# Editing a minibinder against NAD(P)H-dependent oxidoreductase subunit E

Our target is NAD(P)H-dependent oxidoreductase subunit E from Candidatus Moranbacteria, possibly just one domain of it.

Target sequence: MVMKTTEKILLNYDPEKENLLPVLKEISSFFGFISEKNAQKIADYFSLSLSQIFETASFYDFLKVKNSPQIFIKICSGTVCATIGTRKIIKEIENKLKIKIGDDFNPRIKLETASCLGHCGEGPIVIVNGQVYKKVTVSSIHEILEKYV

Starting binder: SIKEVRKALEDIDDQLERFRKEAKEQSANSSDYRKFYERNIDRWSYLADRKDELREELERLLNQ

Modelled complex:
């Protein structure tokens, strides 16, 4: 039987009210935020609603919840960058994250273009939450995005 | 369709509620409740993952 990280964390605690905050802290620490998926697993285990989980998490500033933008992606769209295959990278990001460039409907993810970022010789250039990634490929963009999803 | 996905989400929520009720009925204390989840982790993980899949599908349909 294979247990995922969330279930491993949950099953170390009895589902008592005093354990809810420790669980939220451990989940948030491990993943960097409390996703809707993980919040639902916590809610199911503690016999609470999803809204009760988010209400508790929002009370504590150190707990990052899904309603805050968690991934901010900038990708170079200049003429030189387009020549080196930036469009394929954009399509891969859109497919993996289920968004379109320029969308503002997803509260967790922002994907936007930027003009020349000063790294044209090292393209395709992708910036995720301020971290610069150079010479991005279709395969490496998947690895990069997994750090944040 | 959006109606079909919402119906499926309601059905999954019902199954999760039944799972929680079964855990409480078969458990004398919180430790037994935890052990029920551990013993039935495949069923719990399936229901939770299925709900997440349907939620993603609903978001996709609503954002078309």
């Amino acid at each position: 039987m294979v247990m995922k990280t969330t279930e491993k964390i949950l099953l170390n605690y009895d589902p008592e009210k005093e354990n809810l905050l420790p669980v939220l802290k451990e989940i948030s620490s491990f993943f960097g935020f409390i996703s809707e998926k993980n919040a639902q697993k916590i809610a199911d285990y503690f016999s609470l609603s999803l809204s009760q989980i988010f209400e508790t998490a929002s009370f504590y500033d150190f707990l990052k919840v899904k309603n805050s933008p968690q991934i901010f992606i900038k990708i170079c769209s200049g003429t030189v960058c387009a020549t080196i295959g930036t469009r394929k990278i954009i399509k891969e990001i859109e497919n993996k994250l289920k968004i379109k460039i320029g969308d503002d409907f997803n509260p967790r993810i922002k994907l936007e273009t930027a003009s020349c970022l000063g790294h044209c010789g090292e393209g395709p250039i992708v910036i995720v939450n301020g971290q610069v990634y150079k010479k991005v490929t279709v395969s490496s963009i998947h690895e990069i995005l997994e750090k944040y999803v | 369709s959006i109606k079909e996905v919402r119906k499926a989400l309601e059905d999954i929520d019902d199954q999760l509620e039944r799972f929680r009720k079964e855990a409480k009925e078969q458990s004398a204390n919180s430790s037994d409740y935890r052990k029920f989840y551990e013993r039935n982790i495949d069923r719990w993980s399936y229901l939770a993952d299925r709900k997440d899949e349907l939620r993603e599908e609903l978001e996709r349909l609503l954002n078309q």

Every structure here, and every verdict on whether binding rises, falls or holds, is computed rather than measured.

## The contacts around target Glu7, Glu36 and Asp44

We begin with R20N/K24F/R55N, and scoring it suggests poorer binding to the target. In the starting design, binder Arg20 on the first helix forms a salt bridge with target Asp44, while Lys24 only grazes target Ser47. On the second helix, Arg55 pairs with target Glu36 and hydrogen-bonds to Gln40. The variant cannot be placed reliably on the target. Losing two salt bridges is a plausible cause, but we cannot separate the edits.

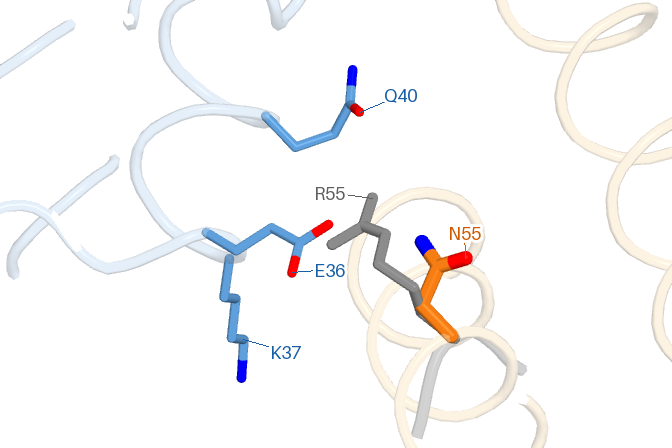
R55N is overlaid on the parent pose beside target Glu36, Lys37 and Gln40, with the old side chain gray, the new one orange and the target blue. Here and below, any dashes link polar atoms that lie close in one sampled model; only those that persist from model to model count as bonds in the text.

Under L16Q/S45N/K51Q, the interface is predicted to become weaker. In the parent sequence, our best design so far, Leu16 rests against target Asp44, Ser45 hydrogen-bonds to target Glu7, and Lys51 to target Gln40. Amides can make hydrogen bonds too, but their reach and geometry differ. With no dependable model of this complex, we cannot tell which replacement matters.

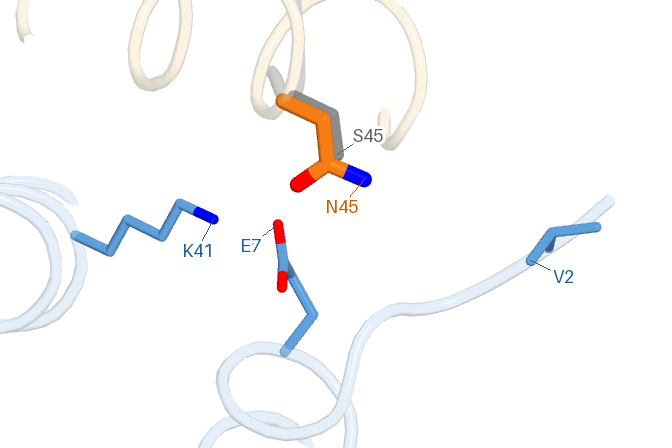
S45N is overlaid on the parent pose near target Val2, Glu7 and Lys41.

After R55H alone, the predicted affinity is lower. Histidine is shorter than arginine and mostly uncharged, so it probably cannot keep the binder's links to target Glu36 and Gln40. That is an inference, since the variant's position is uncertain.

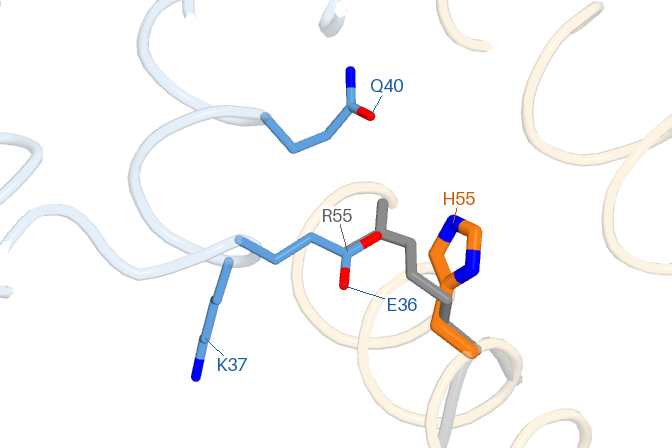
R55H is overlaid on the parent pose beside target Glu36, Lys37 and Gln40.

If the binder undergoes S45Y, the complex is expected to form less readily. Tyrosine still offers a hydroxyl, but at the far end of a bulky ring. No trustworthy pose emerges, and I suspect the ring fits badly where serine reaches target Glu7.

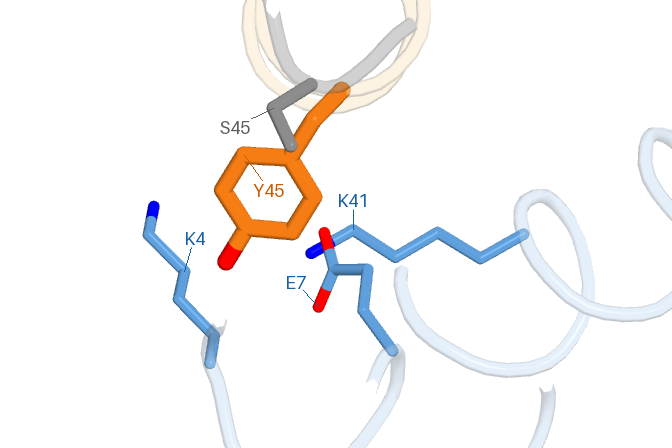
S45Y is overlaid on the parent pose near target Lys4, Glu7 and Lys41.

## The Asp14 loop and the middle of the binding face

Once S30E is made, the modelled interaction is about as strong as before. Binder Ser30 touches target Asp14 and hydrogen-bonds to Glu16. Glutamate lies against both, without the hydrogen bond. Elsewhere, target Lys4 trades its salt bridge from binder Asp49 to Asp42. The serine's bond looks dispensable, but with no gain we keep the parent sequence.

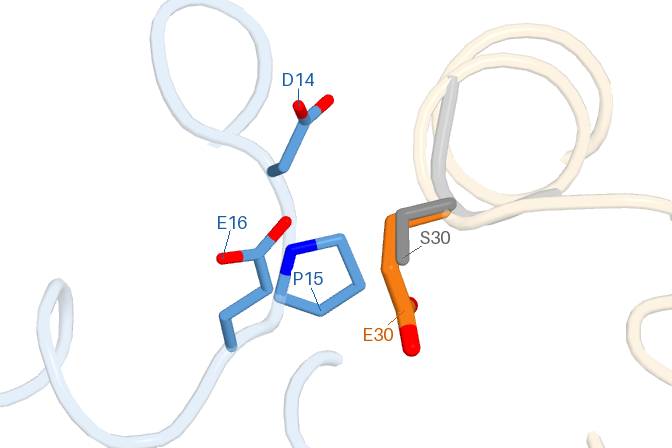
S30E is shown with target Asp14, Pro15 and Glu16, the old binder overlaid on the new pose.

Scoring R34N/D42V/W44F points to poorer binding. Binder Arg34 lies on target Leu11 and pairs with Asp14, binder Asp42 touches target Met1, and binder Trp44 nestles among target Glu7, Leu10, Lys41 and Tyr45. We remove a salt bridge and shrink a central ring together. Either could matter, and the pose is too uncertain to decide.

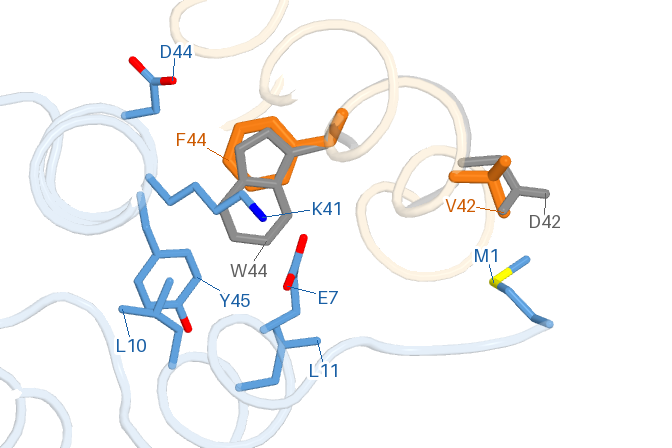
W44F and D42V are overlaid on the parent pose near target Met1, Glu7, Leu10, Lys41 and Tyr45.

Under S45G, the computed interface becomes weaker, with no well-defined arrangement. Glycine has no hydroxyl for target Glu7 and tends to destabilize a helix. Since both a larger and a smaller residue fare worse at binder position 45, serine's compact hydrogen-bonding side chain seems well matched.

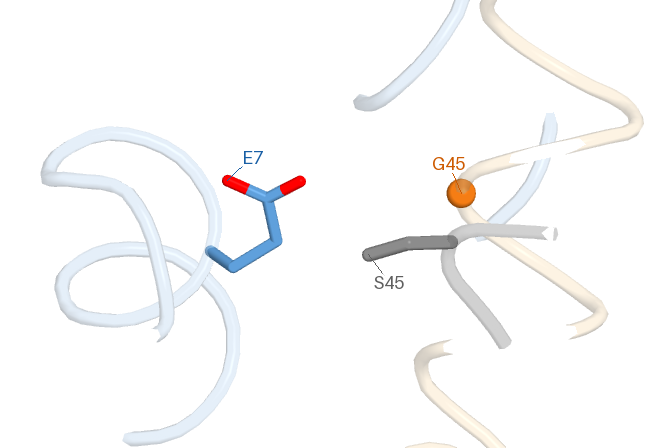
S45G is shown beside target Glu7.

## The flanks near target Gln40 and Glu36

After L16F/K51S/E59L, affinity is predicted to be lower. Binder Leu16, against target Asp44, grows into a ring, and Lys51 becomes a serine that is probably too short to reach target Gln40. Replacing binder Glu59 removes a like charge near target Glu36, which ought to help. Any such benefit is outweighed, and we have no reliable structure to show how.

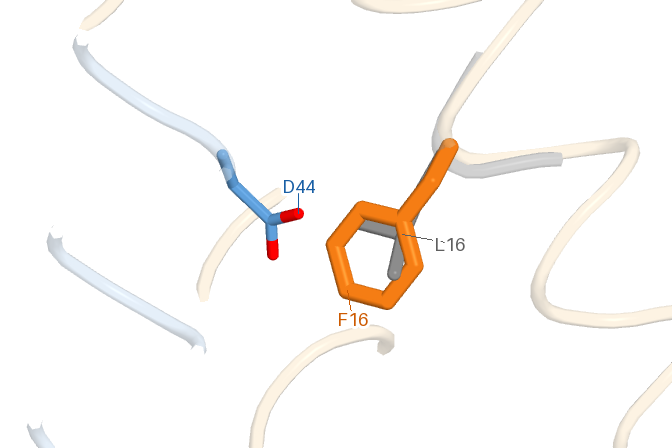
L16F is overlaid on the parent pose beside target Asp44.

With E38R/D49G/R55K, the complex should form about as readily, by prediction. That is surprising. Binder Glu38 touches target Leu11, and binder Asp49 makes salt bridges to target Lys4, Lys37 and Lys41, which glycine cannot do. Lysine does at least keep position 55 positive. The pose is uncertain and the contacts do not explain the tie, so the parent sequence stays.

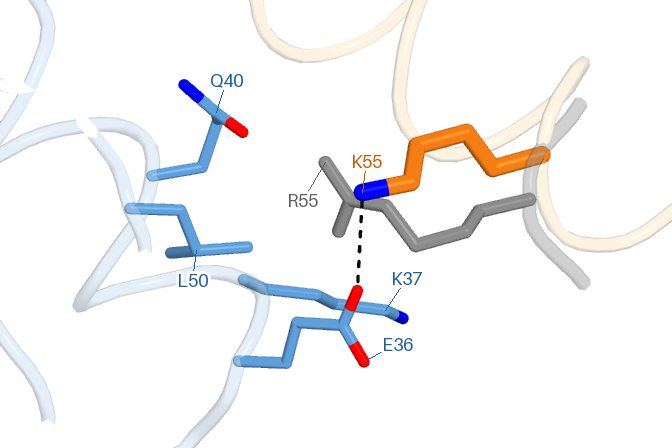
R55K is shown with target Glu36, Lys37, Gln40 and Leu50.

Once D13N/S30A/E59H is made, the predicted interaction is strengthened. Binder position 13 has no lasting target contact before or after. Ala30 gives up serine's hydrogen bond but sits against target Asp14 and Glu16. His59 replaces the acid near target Glu36 and hydrogen-bonds to target Arg108, while binder Lys51 loses its bond to Gln40. Shedding two negative charges may suit this acid-rich surface, though no single edit can take the credit. All three enter the parent sequence.

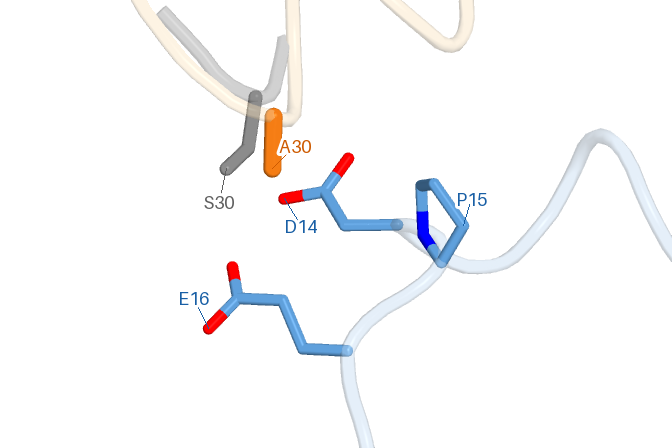
S30A is shown with target Asp14, Pro15 and Glu16, the old binder overlaid on the new pose.

## The target's N-terminus and the Tyr45 patch

Scoring D42Y suggests better binding. In the current parent sequence, Asp42 has no consistent partner on the target. Tyrosine lies against target Met1 and hydrogen-bonds to its backbone, and binder Arg55 gains packing against target Glu36. A ring suits methionine's nonpolar side chain, and its extra reach probably helps. We carry Tyr42 forward.

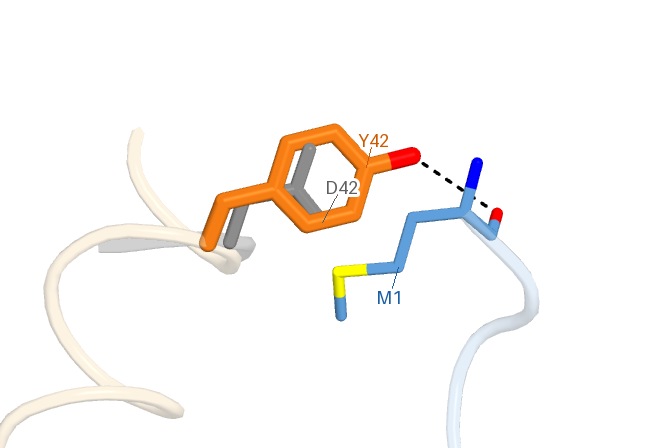
D42Y is shown beside target Met1.

Under Y37N, the interface is predicted to become much weaker. Binder Tyr37 rests against target Tyr45, and with asparagine there the model finds no convincing placement. A small amide cannot cover the same surface, so this aromatic contact is likely an anchor.

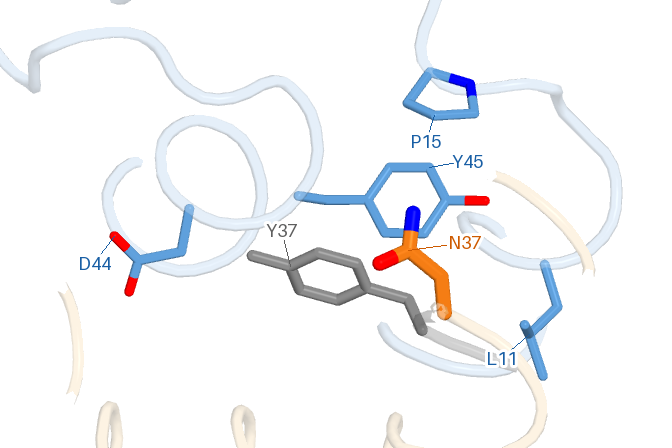
Y37N is shown with target Leu11, Pro15, Asp44 and Tyr45.

After R34Y, the computed affinity is far lower. Binder Arg34 runs along target Leu11 and Tyr13 and ends in a salt bridge with Asp14. The variant's pose is unresolved, but the chemistry suggests a reason. Tyrosine offers packing surface without arginine's flexibility or charge, and this site appears to use both.

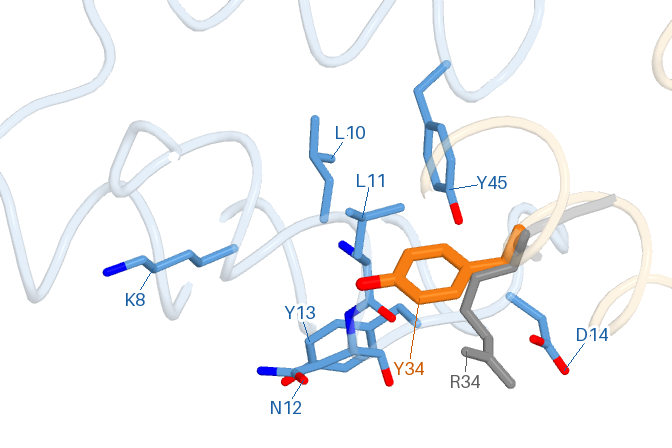
R34Y is overlaid on the parent pose near target Leu11, Tyr13, Asp14 and Tyr45.

If the binder undergoes Y33R, the complex is expected to form much more readily. Binder Tyr33 touches only target Pro15 in the parent sequence. Arginine keeps that contact, adds Ser47, and hydrogen-bonds to the backbone of target Asp44 and Tyr45. Those residues lie at the end of a helix, where exposed carbonyls welcome a positive hydrogen-bond donor, which may explain the gain.

The neighbors adjust as well. Binder Tyr37 regains a bond to the backbone of target Asp44, and binder Arg34 shifts from target Tyr13 to Tyr45, while binder Trp44 and Lys51 give up some packing. Arg33 joins the parent sequence.

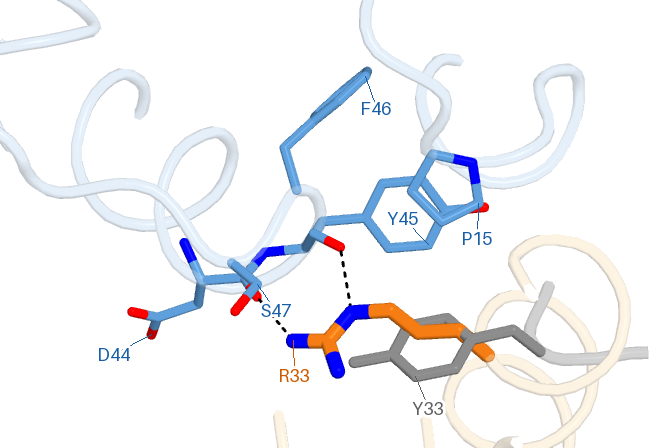
Y33R is shown with target Pro15, Asp44, Tyr45, Phe46 and Ser47.

## Around the Phe105 loop and target Lys41

Once H59A is made, the modelled interaction is essentially preserved. By now binder His59 merely brushes target Pro107, and alanine makes no lasting contact. The histidine ring seems to contribute little here. With nothing gained, we leave it in place.

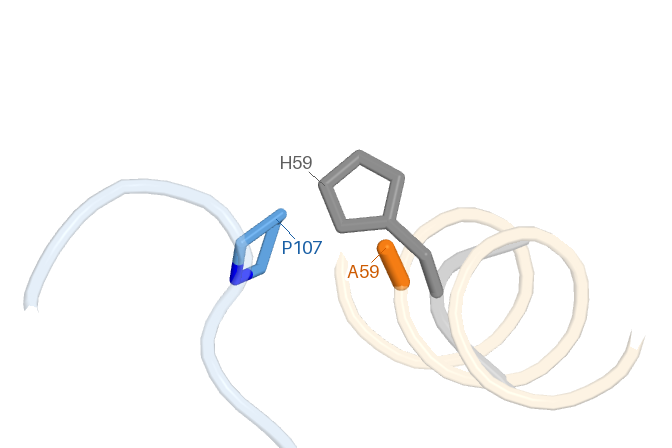
H59A is shown beside target Pro107.

Scoring R55F suggests roughly unchanged binding. Binder Arg55 pairs with target Glu36, hydrogen-bonds to the backbone of Asp104 and lies against Phe105, whereas phenylalanine holds no stable contact. Those losses do not explain a tie. Histidine was unfavorable in the starting design, so perhaps the improved contacts elsewhere now make this position less important. We keep arginine.

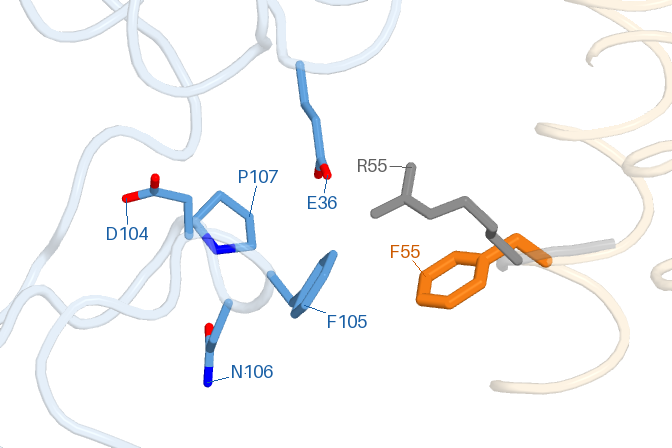
R55F is shown with target Glu36, Asp104, Phe105, Asn106 and Pro107.

Under L9I/R43K/A48V, the interface is predicted to become stronger. On the binder's first helix, Ile9 reaches target Phe105, which leucine did not reliably touch, and nearby Asn13 gains a hydrogen bond to target Asp104. On the second, Val48 keeps alanine's contact with target Lys41 and adds Gln40. Position 43 stays out of contact. Slightly fuller nonpolar packing is a reasonable explanation, but the edits are not tested separately, and we keep all three.

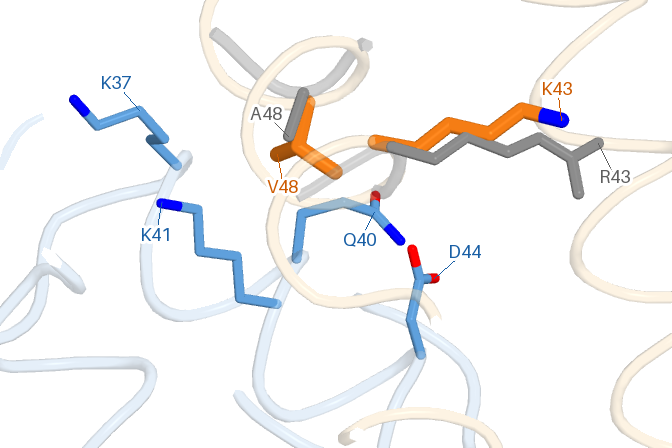
A48V and R43K are shown with target Lys37, Gln40, Lys41 and Asp44.

## What this target wants

That step gives our best design, L9I/D13N/S30A/Y33R/D42Y/R43K/A48V/E59H. Its interface is modelled with confidence, and it is predicted to bind far better than the starting binder.

Final binder: SIKEVRKAIEDINDQLERFRKEAKEQSANASDRRKFYERNIYKWSYLVDRKDELREELHRLLNQ

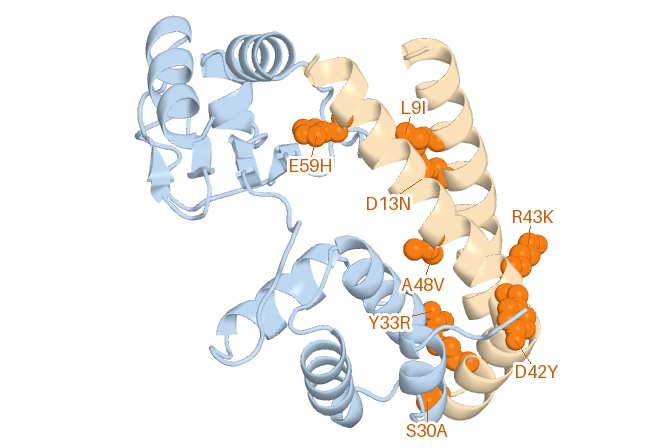
The final complex shows the target in pale blue and the binder in pale orange, with side chains that differ from the start as orange spheres.

The predictions favor an interface carried mainly by the binder's second helix. They want arginine at position 33 for the backbone of target Asp44 and Tyr45, arginine at 34 for target Leu11 and Asp14, and an aromatic ring at 37 against target Tyr45. They also favor tyrosine at 42 for target Met1 and a small hydroxyl at 45 for target Glu7.

Other choices are supported only by grouped edits and modelled contacts. These include binder Trp44 against target Leu10 and Lys41, and binder Arg20 paired with target Asp44. They also include branched nonpolar residues at binder positions 9 and 48, facing target Phe105 and Lys41 respectively. Binder Asp49 meets a cluster of target lysines, though its necessity is unproven.

Binder positions 30 and 59 look tolerant, as does 55 in the later design. The predictions argue against trading the arginine at 34 for a ring, shrinking 37 to a small amide, or putting either bulk or glycine at 45.